User: The target is a TIR domain-containing protein from Alphaproteobacteria.

Target sequence: MAYHVFVSHGWHDRWIARQFARAIRHDAGAEPIVDIFDVKKGDRIDDRIRELLPKCEELVALITPWSVTRNWVWNEIGAAWILDKRIVAVLYGVTLAEIDVEKGGRACLTSRNVVLLDEFDDYVAELAERVKGVS

Starting nanobody sequence: EVQLVESGGGLVQAGGSLRLSCAASGFTVSTYIMDWYRQAPGKQRVVVASIFSSGLAPYSNSVKGRFTISRDNAKNTVYLQMNSLKPEDTAVYYCAAVTDESDDPPEIVYWGQGTQVTVSS

The predicted pose of the binder on its target:
């Protein structure tokens, strides 16, 4: 069974999200699910979240100055939290303190599930160990 | 018909300044996310600054503190003030319009044709 990772990102961050997906696939052996190449014009995008997130083992959210204010990304984090999925937030250009100001809290995020962008290789190594333990 | 027309590019010495303009017609800039992208030779086009309909203006780390995006609603125009220019800022700069829907990806993207900025050392 493939180990699926939902990659949550804002529209402006889609290039970085594509690089995450490549590393998740090639370096960790997991199967990334990223919205940027499967959305058809006119299709309901929220149906992908409802269909795909429950099938994933974990969610990785890319939090940037562009995405921190986007309700979409936080809705996906909240859904992953309700579904009891592993949640990892990758921060680039924002801090946890700035997230508290923008969203009035961070109930789903702690220092234990937050990764700085320059620590992404460490996340990928840990993900690879999780994939080995499941397959 | 929607048009975005960039102007203000040119050749400038390192440490200098330029102001880019993006004049829009066919839509109201204040209701969109207005972006500035740049594309250096052989590289992918990347966003450097945006201004949301709310007025919030995120910047990439490479330009933060040096570039300022602004909007003049009366002229339906977006600006990029570029200060302390470096040779690595050399690129074609593009204006773009993106629907401002915080809950969904954008449905519509409009692009300008671009304006060249060259920063000599």
């Amino acid at each position: 069974m493939a180990y699926h990772v939902f990659v949550s990102h804002g529209w402006h961050d889609r290039w970085i999200a594509r690089q995450f997906a490549r590393a998740i696939r090639h370096d960790a052996g997991a199967e990334p699910i990223v919205d940027i190449f499967d959305v058809k014009k006119g299709d309901r995008i929220d149906d992908r979240i409802r269909e795909l997130l429950p099938k994933c083992e974990e969610l990785v959210a890319l939090i940037t100055p562009w995405s921190v204010t986007r309700n979409w990304v936080w809705n996906e984090i909240g859904a992953a939290w309700i579904l009891d999925k592993r949640i990892v937030a990758v921060l680039y250009g924002v801090t946890l303190a700035e997230i508290d100001v923008e969203k009035g809290g961070r109930a789903c995020l702690t220092s234990r599930n937050v990764v700085l962008l320059d620590e992404f290789d460490d996340y990928v190594a840990e993900l690879a160990e999780r994939v080995k333990g499941v397959s | 018909e929607v048009q975005l027309v960039e102007s203000g590019g040119g050749l400038v010495q390192a440490g200098g300044s330029l102001r880019l303009s993006c004049a829009a017609s066919g839509f109201t800039v204040s209701t969109y996310i207005m972006d500035w992208y740049r594309q250096a030779p052989g590289k992918q086009r990347v966003v450097v600054a945006s201004i949301f309909s709310s007025g919030l203006a995120p910047y990439s780390n490479s330009v933060k503190g040096r570039f300022t995006i602004s909007r003049d609603n009366a002229k339906n125009t977006v600006y990029l003030q570029m200060n302390s220019l470096k040779p690595e800022d050399t690129a074609v700069y593009y204006c773009a319009a993106v629907t401002d829907e915080s809950d969904d990806p954008p449905e519509i993207v409009y692009w300008g044709q671009g304006t060249q900025v060259t920063v000599s050392s």

Expert: All structures and outcomes here are computed predictions, untested by experiment.

User: Numbering each chain sequentially, how well does the nanobody bind after p.Ile108Pro?

Expert: Less well than before, the predictions say, so the starting design remains the baseline. Binder Ile108, in CDR3, has no stable contact with the target, and the proline variant cannot be placed reliably. Contacts do not explain the drop.

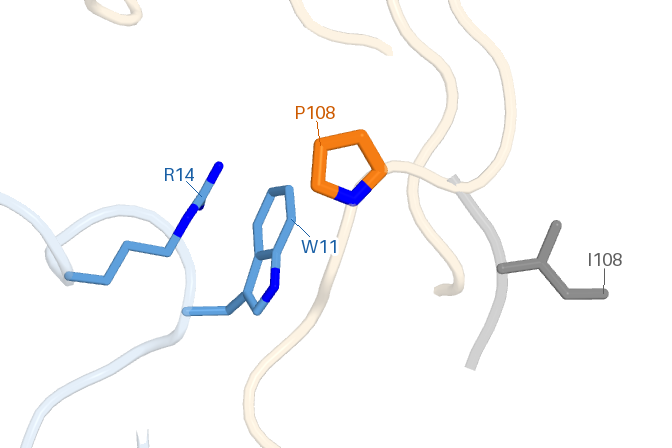
p.Ile108Pro overlaid on the earlier pose near target Trp11 and Arg14, with the old side chain gray, the new one orange and target residues blue. Each close-up shows one of several predicted models, with close polar atoms joined by dashes; some don't hold up in repeat predictions, and the text doesn't count them.

User: Does p.Asp35Asn sacrifice binding strength?

Expert: Yes, predicted strength falls sharply. Asp35 in the binder's CDR1 hydrogen-bonds to target His12, while the asparagine variant has no dependable binding mode. Asparagine is similar in size but neutral, which suggests that the carboxylate itself matters.

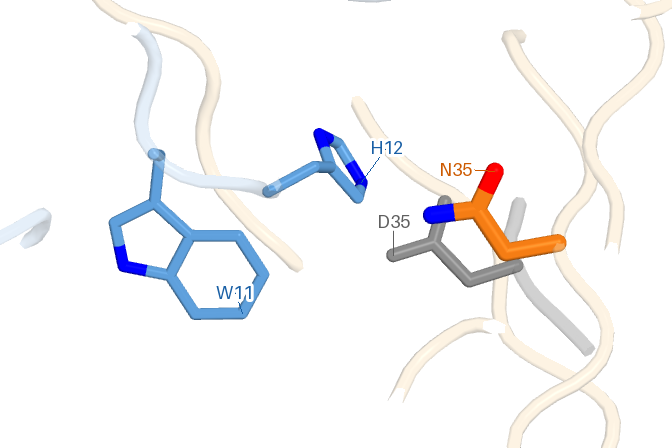
p.Asp35Asn beside target Trp11 and His12.

User: True or false: p.Ser50Leu would outperform the baseline.

Expert: False, it is expected to underperform badly. Binder Ser50, in CDR2, rests against target Trp66 and hydrogen-bonds to it. With leucine, no convincing complex emerges, perhaps because it removes the hydroxyl and crowds a tight spot.

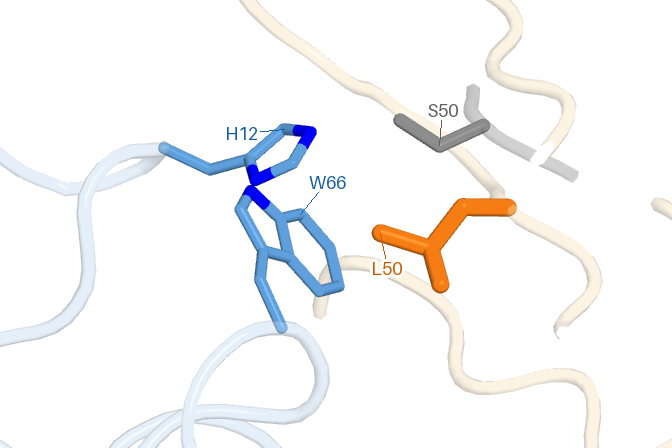
p.Ser50Leu with target His12 and Trp66.

User: How does p.Asp104Tyr change affinity?

Expert: It raises predicted affinity, and this variant becomes the baseline. In the binder's CDR3, Asp104 only grazes target Trp72, whereas tyrosine lies against target Ile45. An aromatic ring plausibly suits that nonpolar surface better than a short, charged side chain.

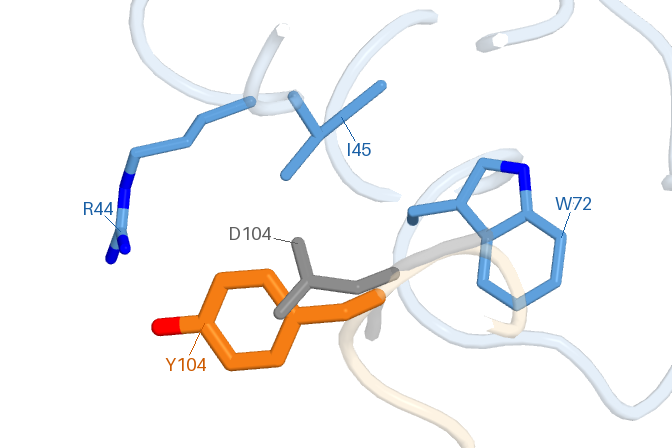
p.Asp104Tyr near target Arg44, Ile45 and Trp72.

User: Is p.Asp100Tyr a stronger binder than the baseline?

Expert: No, it is predicted to be far weaker. Binder Asp100, also in CDR3, forms a salt bridge with target Arg70. Tyrosine cannot supply the negative charge, a likely reason why this variant finds no reliable placement.

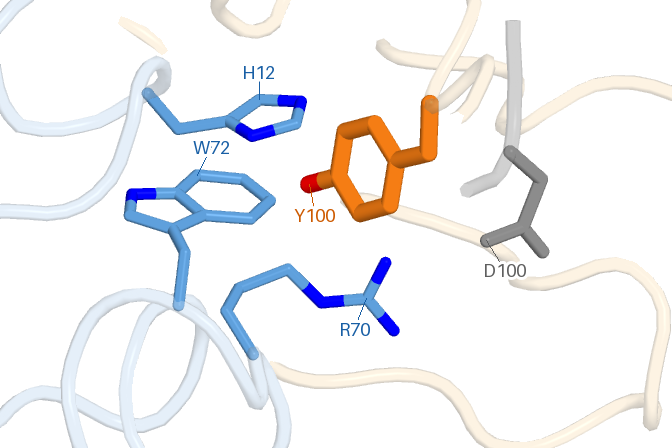
p.Asp100Tyr overlaid on the earlier pose, with target His12, Arg70 and Trp72.

User: p.Phe52Thr: keep or toss, binding-wise?

Expert: Toss; modelled binding worsens greatly. Phe52 in the binder's CDR2 leans on target Trp66 and Arg70, and with threonine the complex becomes uncertain. A small side chain probably cannot replace the broad face that a ring offers to tryptophan and arginine.

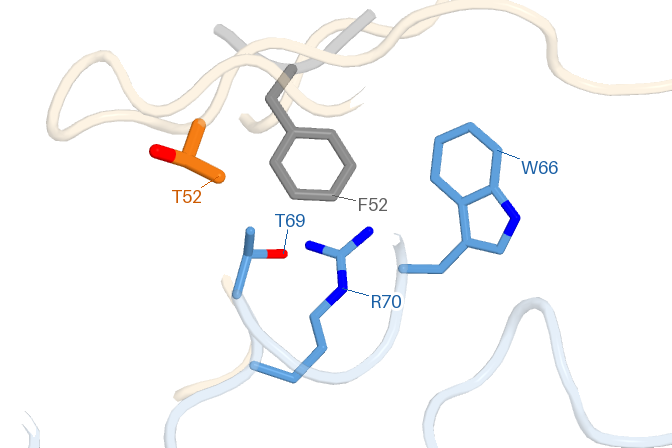
p.Phe52Thr alongside target Trp66, Thr69 and Arg70.

User: After p.Ile33Glu, how well does it bind?

Expert: Less well in the predictions, so the baseline stands. Binder Ile33, in CDR1, sits against target His12. Glutamate hydrogen-bonds to that histidine and forms a salt bridge with target Arg70. However, binder Gln44 and Asn61 lose their packing with target Trp15 and Tyr92, respectively, and binder Ser102 loses a hydrogen bond to target Asn71. The new polar links may not repay those losses and the cost of burying a charge.

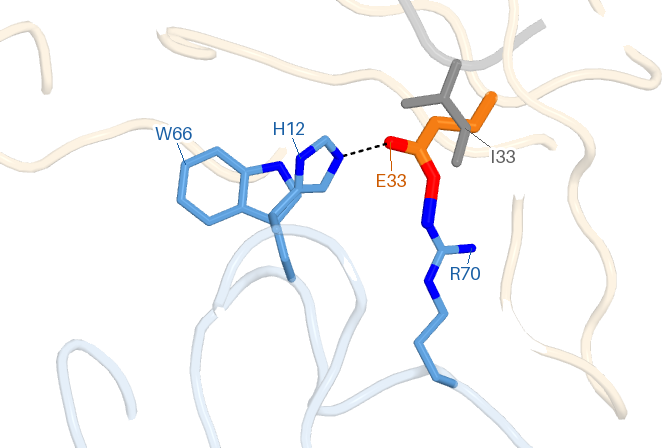
p.Ile33Glu with target His12, Trp66 and Arg70.

User: Does p.Pro106Ala sacrifice binding strength?

Expert: Yes, computed strength drops. Both residues at this binder CDR3 position touch target Trp11, and alanine adds a backbone hydrogen bond to it. Binder Pro105 also reaches target Val39, but the Gln44 and Asn61 packing on the binder's side slips away again, as does a backbone bond between binder Ser102 and target Asn71. Proline's rigidity may help position the whole loop.

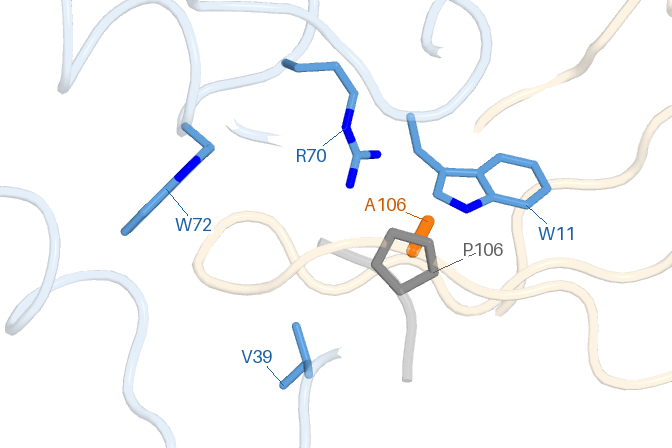
p.Pro106Ala among target Trp11, Val39, Arg70 and Trp72.

User: True or false: p.Asp100Glu would outperform the baseline.

Expert: False, the two are predicted to roughly tie, and the binder keeps Asp100. Glutamate preserves the salt bridge to target Arg70. Binder Asp103 gains contacts with target Arg44 and Ile45, while binder Gln44 loses packing with target Trp15 and binder Ser102 loses hydrogen bonds to target Asn71. Set beside the tyrosine result, this suggests that charge matters more here than exact length.

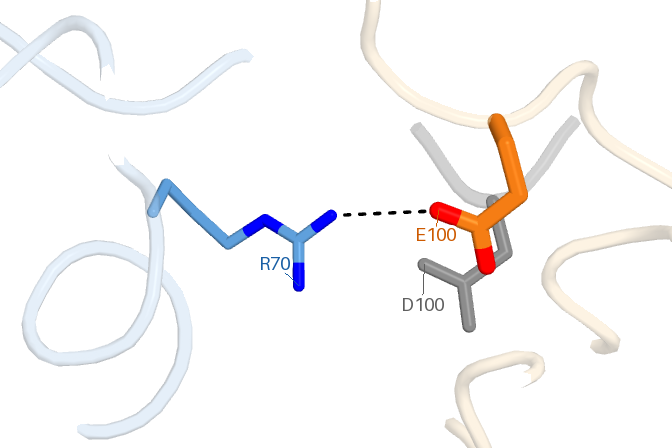
p.Asp100Glu next to target Arg70.

User: How does p.Thr99Glu change affinity?

Expert: Predicted affinity rises, so it joins p.Asp104Tyr in the baseline. Neither threonine nor glutamate at this binder CDR3 position touches the target consistently, so direct contacts leave the gain unexplained. Loop shape or longer-range electrostatics could be involved.

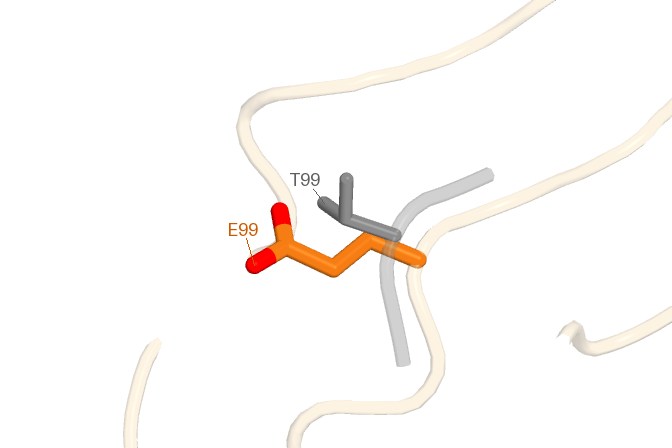
p.Thr99Glu, with no target residue near enough to draw.

User: On this baseline, is p.Pro106Ala a stronger binder?

Expert: No, it is now predicted to be much weaker. Alanine again keeps proline's contact with target Trp11 and adds a backbone hydrogen bond. Binder Gln44 gains a hydrogen bond to target Trp15, and binder Leu56 meets target Thr69, but binder Asn61 leaves target Tyr92 and binder Ser102 loses a hydrogen bond to target Asn71. These exchanges do not explain so large a drop, though both alanine rounds fit a need for stiffness here.

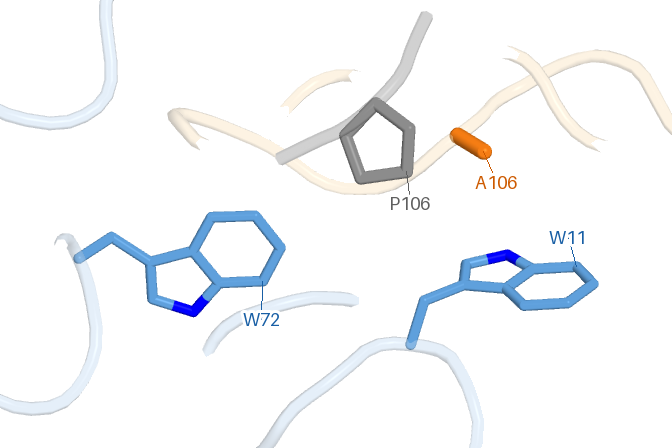
p.Pro106Ala with target Trp11 and Trp72.

User: p.Pro58Tyr: keep or toss?

Expert: Toss; expected binding is far worse. Pro58 in the binder's CDR2 nestles against target Pro65 and Trp66, whereas the tyrosine variant has no well-defined position on the target. The compact ring seems to fit where a long aromatic side chain cannot.

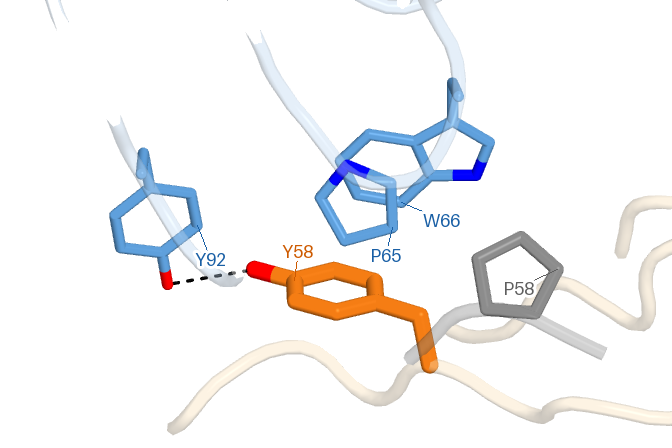
p.Pro58Tyr near target Pro65, Trp66 and Tyr92.

User: How well does the nanobody bind after p.Ser50Thr?

Expert: Less well than before, by prediction, so serine stays. Threonine retains both the hydrogen bond and the packing with target Trp66, so the contacts show no obvious cause. Its extra methyl group may be hard to accommodate, consistent with the larger penalty for leucine.

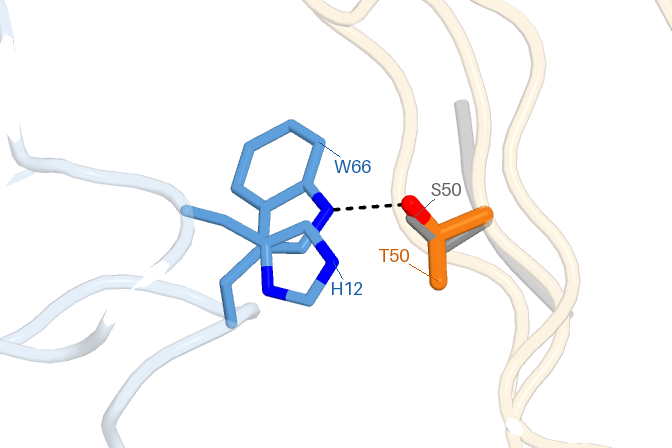
p.Ser50Thr beside target His12 and Trp66.

User: Does p.Ile108Pro sacrifice binding strength on the current baseline?

Expert: No, predicted strength improves, and the change is carried forward. Where isoleucine makes no lasting contact, proline settles against target Trp11, as does binder Glu107. Binder Gln44 gains a hydrogen bond to target Arg18, and binder Ser102 shifts a hydrogen bond to the backbone of target Asn71. Binder Asn61 and Val98 lose touch with target Tyr92 and Trp11, respectively.

The same change is unfavorable in the first round, before the binder carries Tyr104 and Glu99. They may shape CDR3 so that proline fits, but their contributions to this reversal cannot be separated.

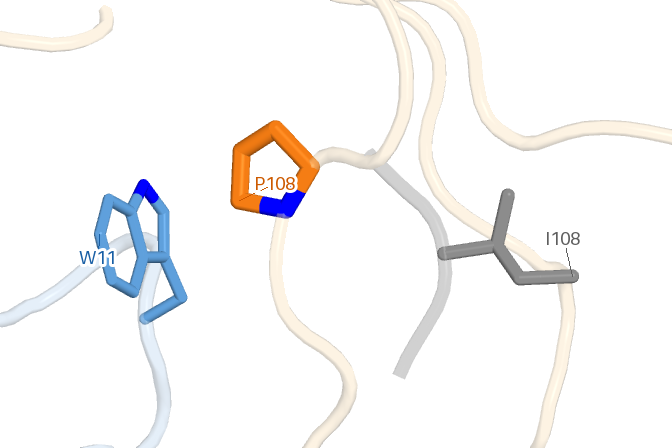
p.Ile108Pro at target Trp11, with the earlier binder overlaid on the variant's pose.

User: True or false: p.Ser50Tyr would outperform the baseline.

Expert: False, it is predicted to fall far short. Serine's close, hydrogen-bonded fit with target Trp66 gives way to a complex with no trustworthy arrangement. Tyrosine has a hydroxyl too, but on a large ring, so size is the likeliest thread linking it to leucine and threonine.

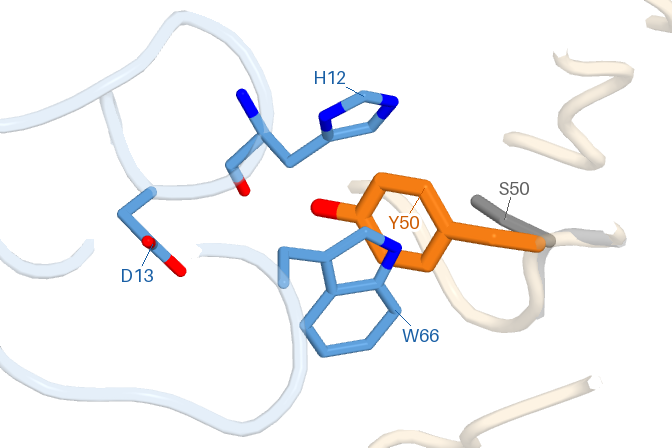
p.Ser50Tyr overlaid on the earlier pose, with target His12, Asp13 and Trp66.

User: How does p.Pro105Asp change affinity?

Expert: It lowers modelled affinity, so proline is retained. Pro105 in the binder's CDR3 tucks among target Phe37, Ile45, Arg48 and Trp72. Aspartate instead forms a salt bridge with target Arg70 and a hydrogen bond with target Trp72, touching both, and bonds backbone to backbone with target Trp11. Binder Gln44 and Ser102 lose contacts with target Trp15 and Asn71, respectively. Polar links appear to be a poor trade for filling this largely hydrophobic patch.

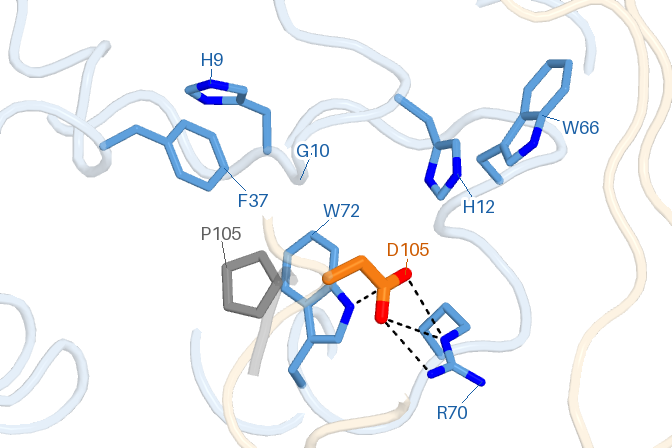
p.Pro105Asp among target residues including Phe37, Arg70 and Trp72.

User: Is p.Pro108Met a stronger binder than the baseline?

Expert: No, it is predicted to be weaker. Methionine gives up proline's contact with target Trp11, while binder Pro105 leaves target Phe37 and binder Gln44 loses its bond to target Arg18. Binder Asn61 returns to target Tyr92, and binder Ser102 touches target Arg70 and rearranges its bonding to target Asn71, apparently without compensating. In this version of the loop, a flexible chain seems a poor substitute for proline's ring.

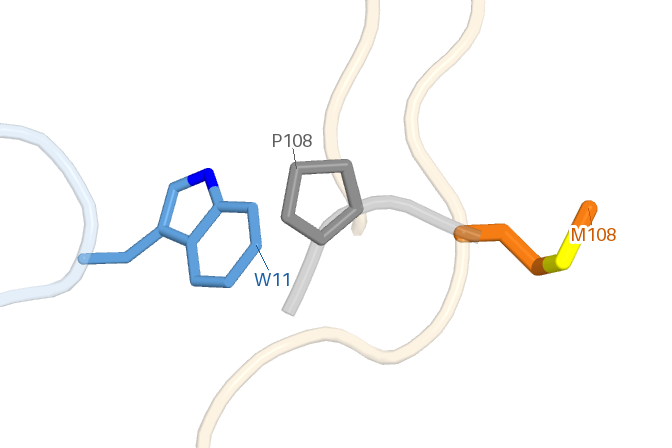
p.Pro108Met beside target Trp11.

User: Which design is best overall, and what does this target want from a binder?

Expert: The best carries p.Thr99Glu, p.Asp104Tyr and p.Ile108Pro. It is predicted to bind far better than the start, with a confidently modelled interface.

Final sequence: EVQLVESGGGLVQAGGSLRLSCAASGFTVSTYIMDWYRQAPGKQRVVVASIFSSGLAPYSNSVKGRFTISRDNAKNTVYLQMNSLKPEDTAVYYCAAVEDESDYPPEPVYWGQGTQVTVSS

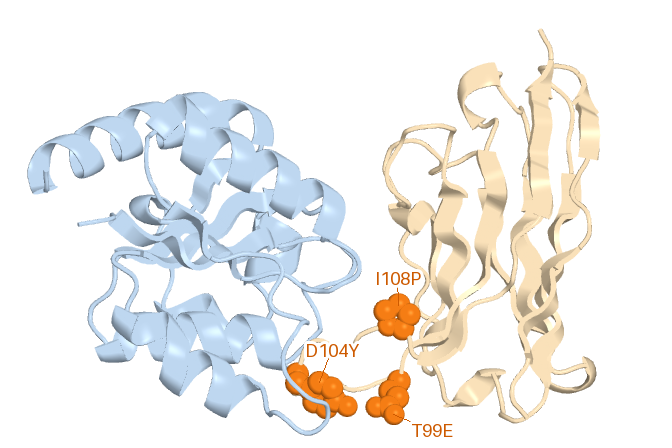
The whole final complex, with the target pale blue, the binder pale orange and side chains that differ from the start as orange spheres.

In the binder's CDR1, the predictions favor nonpolar Ile33 and the carboxylate of Asp35 at target His12. Around target Trp66, they favor a CDR2 with small, hydrogen-bonding Ser50, aromatic Phe52 and compact Pro58. Target Arg70 calls for an acid at binder position 100, either aspartate or glutamate.

Elsewhere in the binder's CDR3, they favor Pro105 against the target's patch of Phe37, Ile45 and Trp72, along with proline at 106. Binder Pro108 helps at target Trp11 in the loop that already carries Glu99 and Tyr104. Those two are favored although neither makes a steady contact in the final complex.

The predictions argue against bulk at binder positions 50 and 58, removing the charge at 35 or 100, losing the ring at 52 or 106, and trading nonpolar packing for an acid at 33 or 105, even when that acid forms a new salt bridge.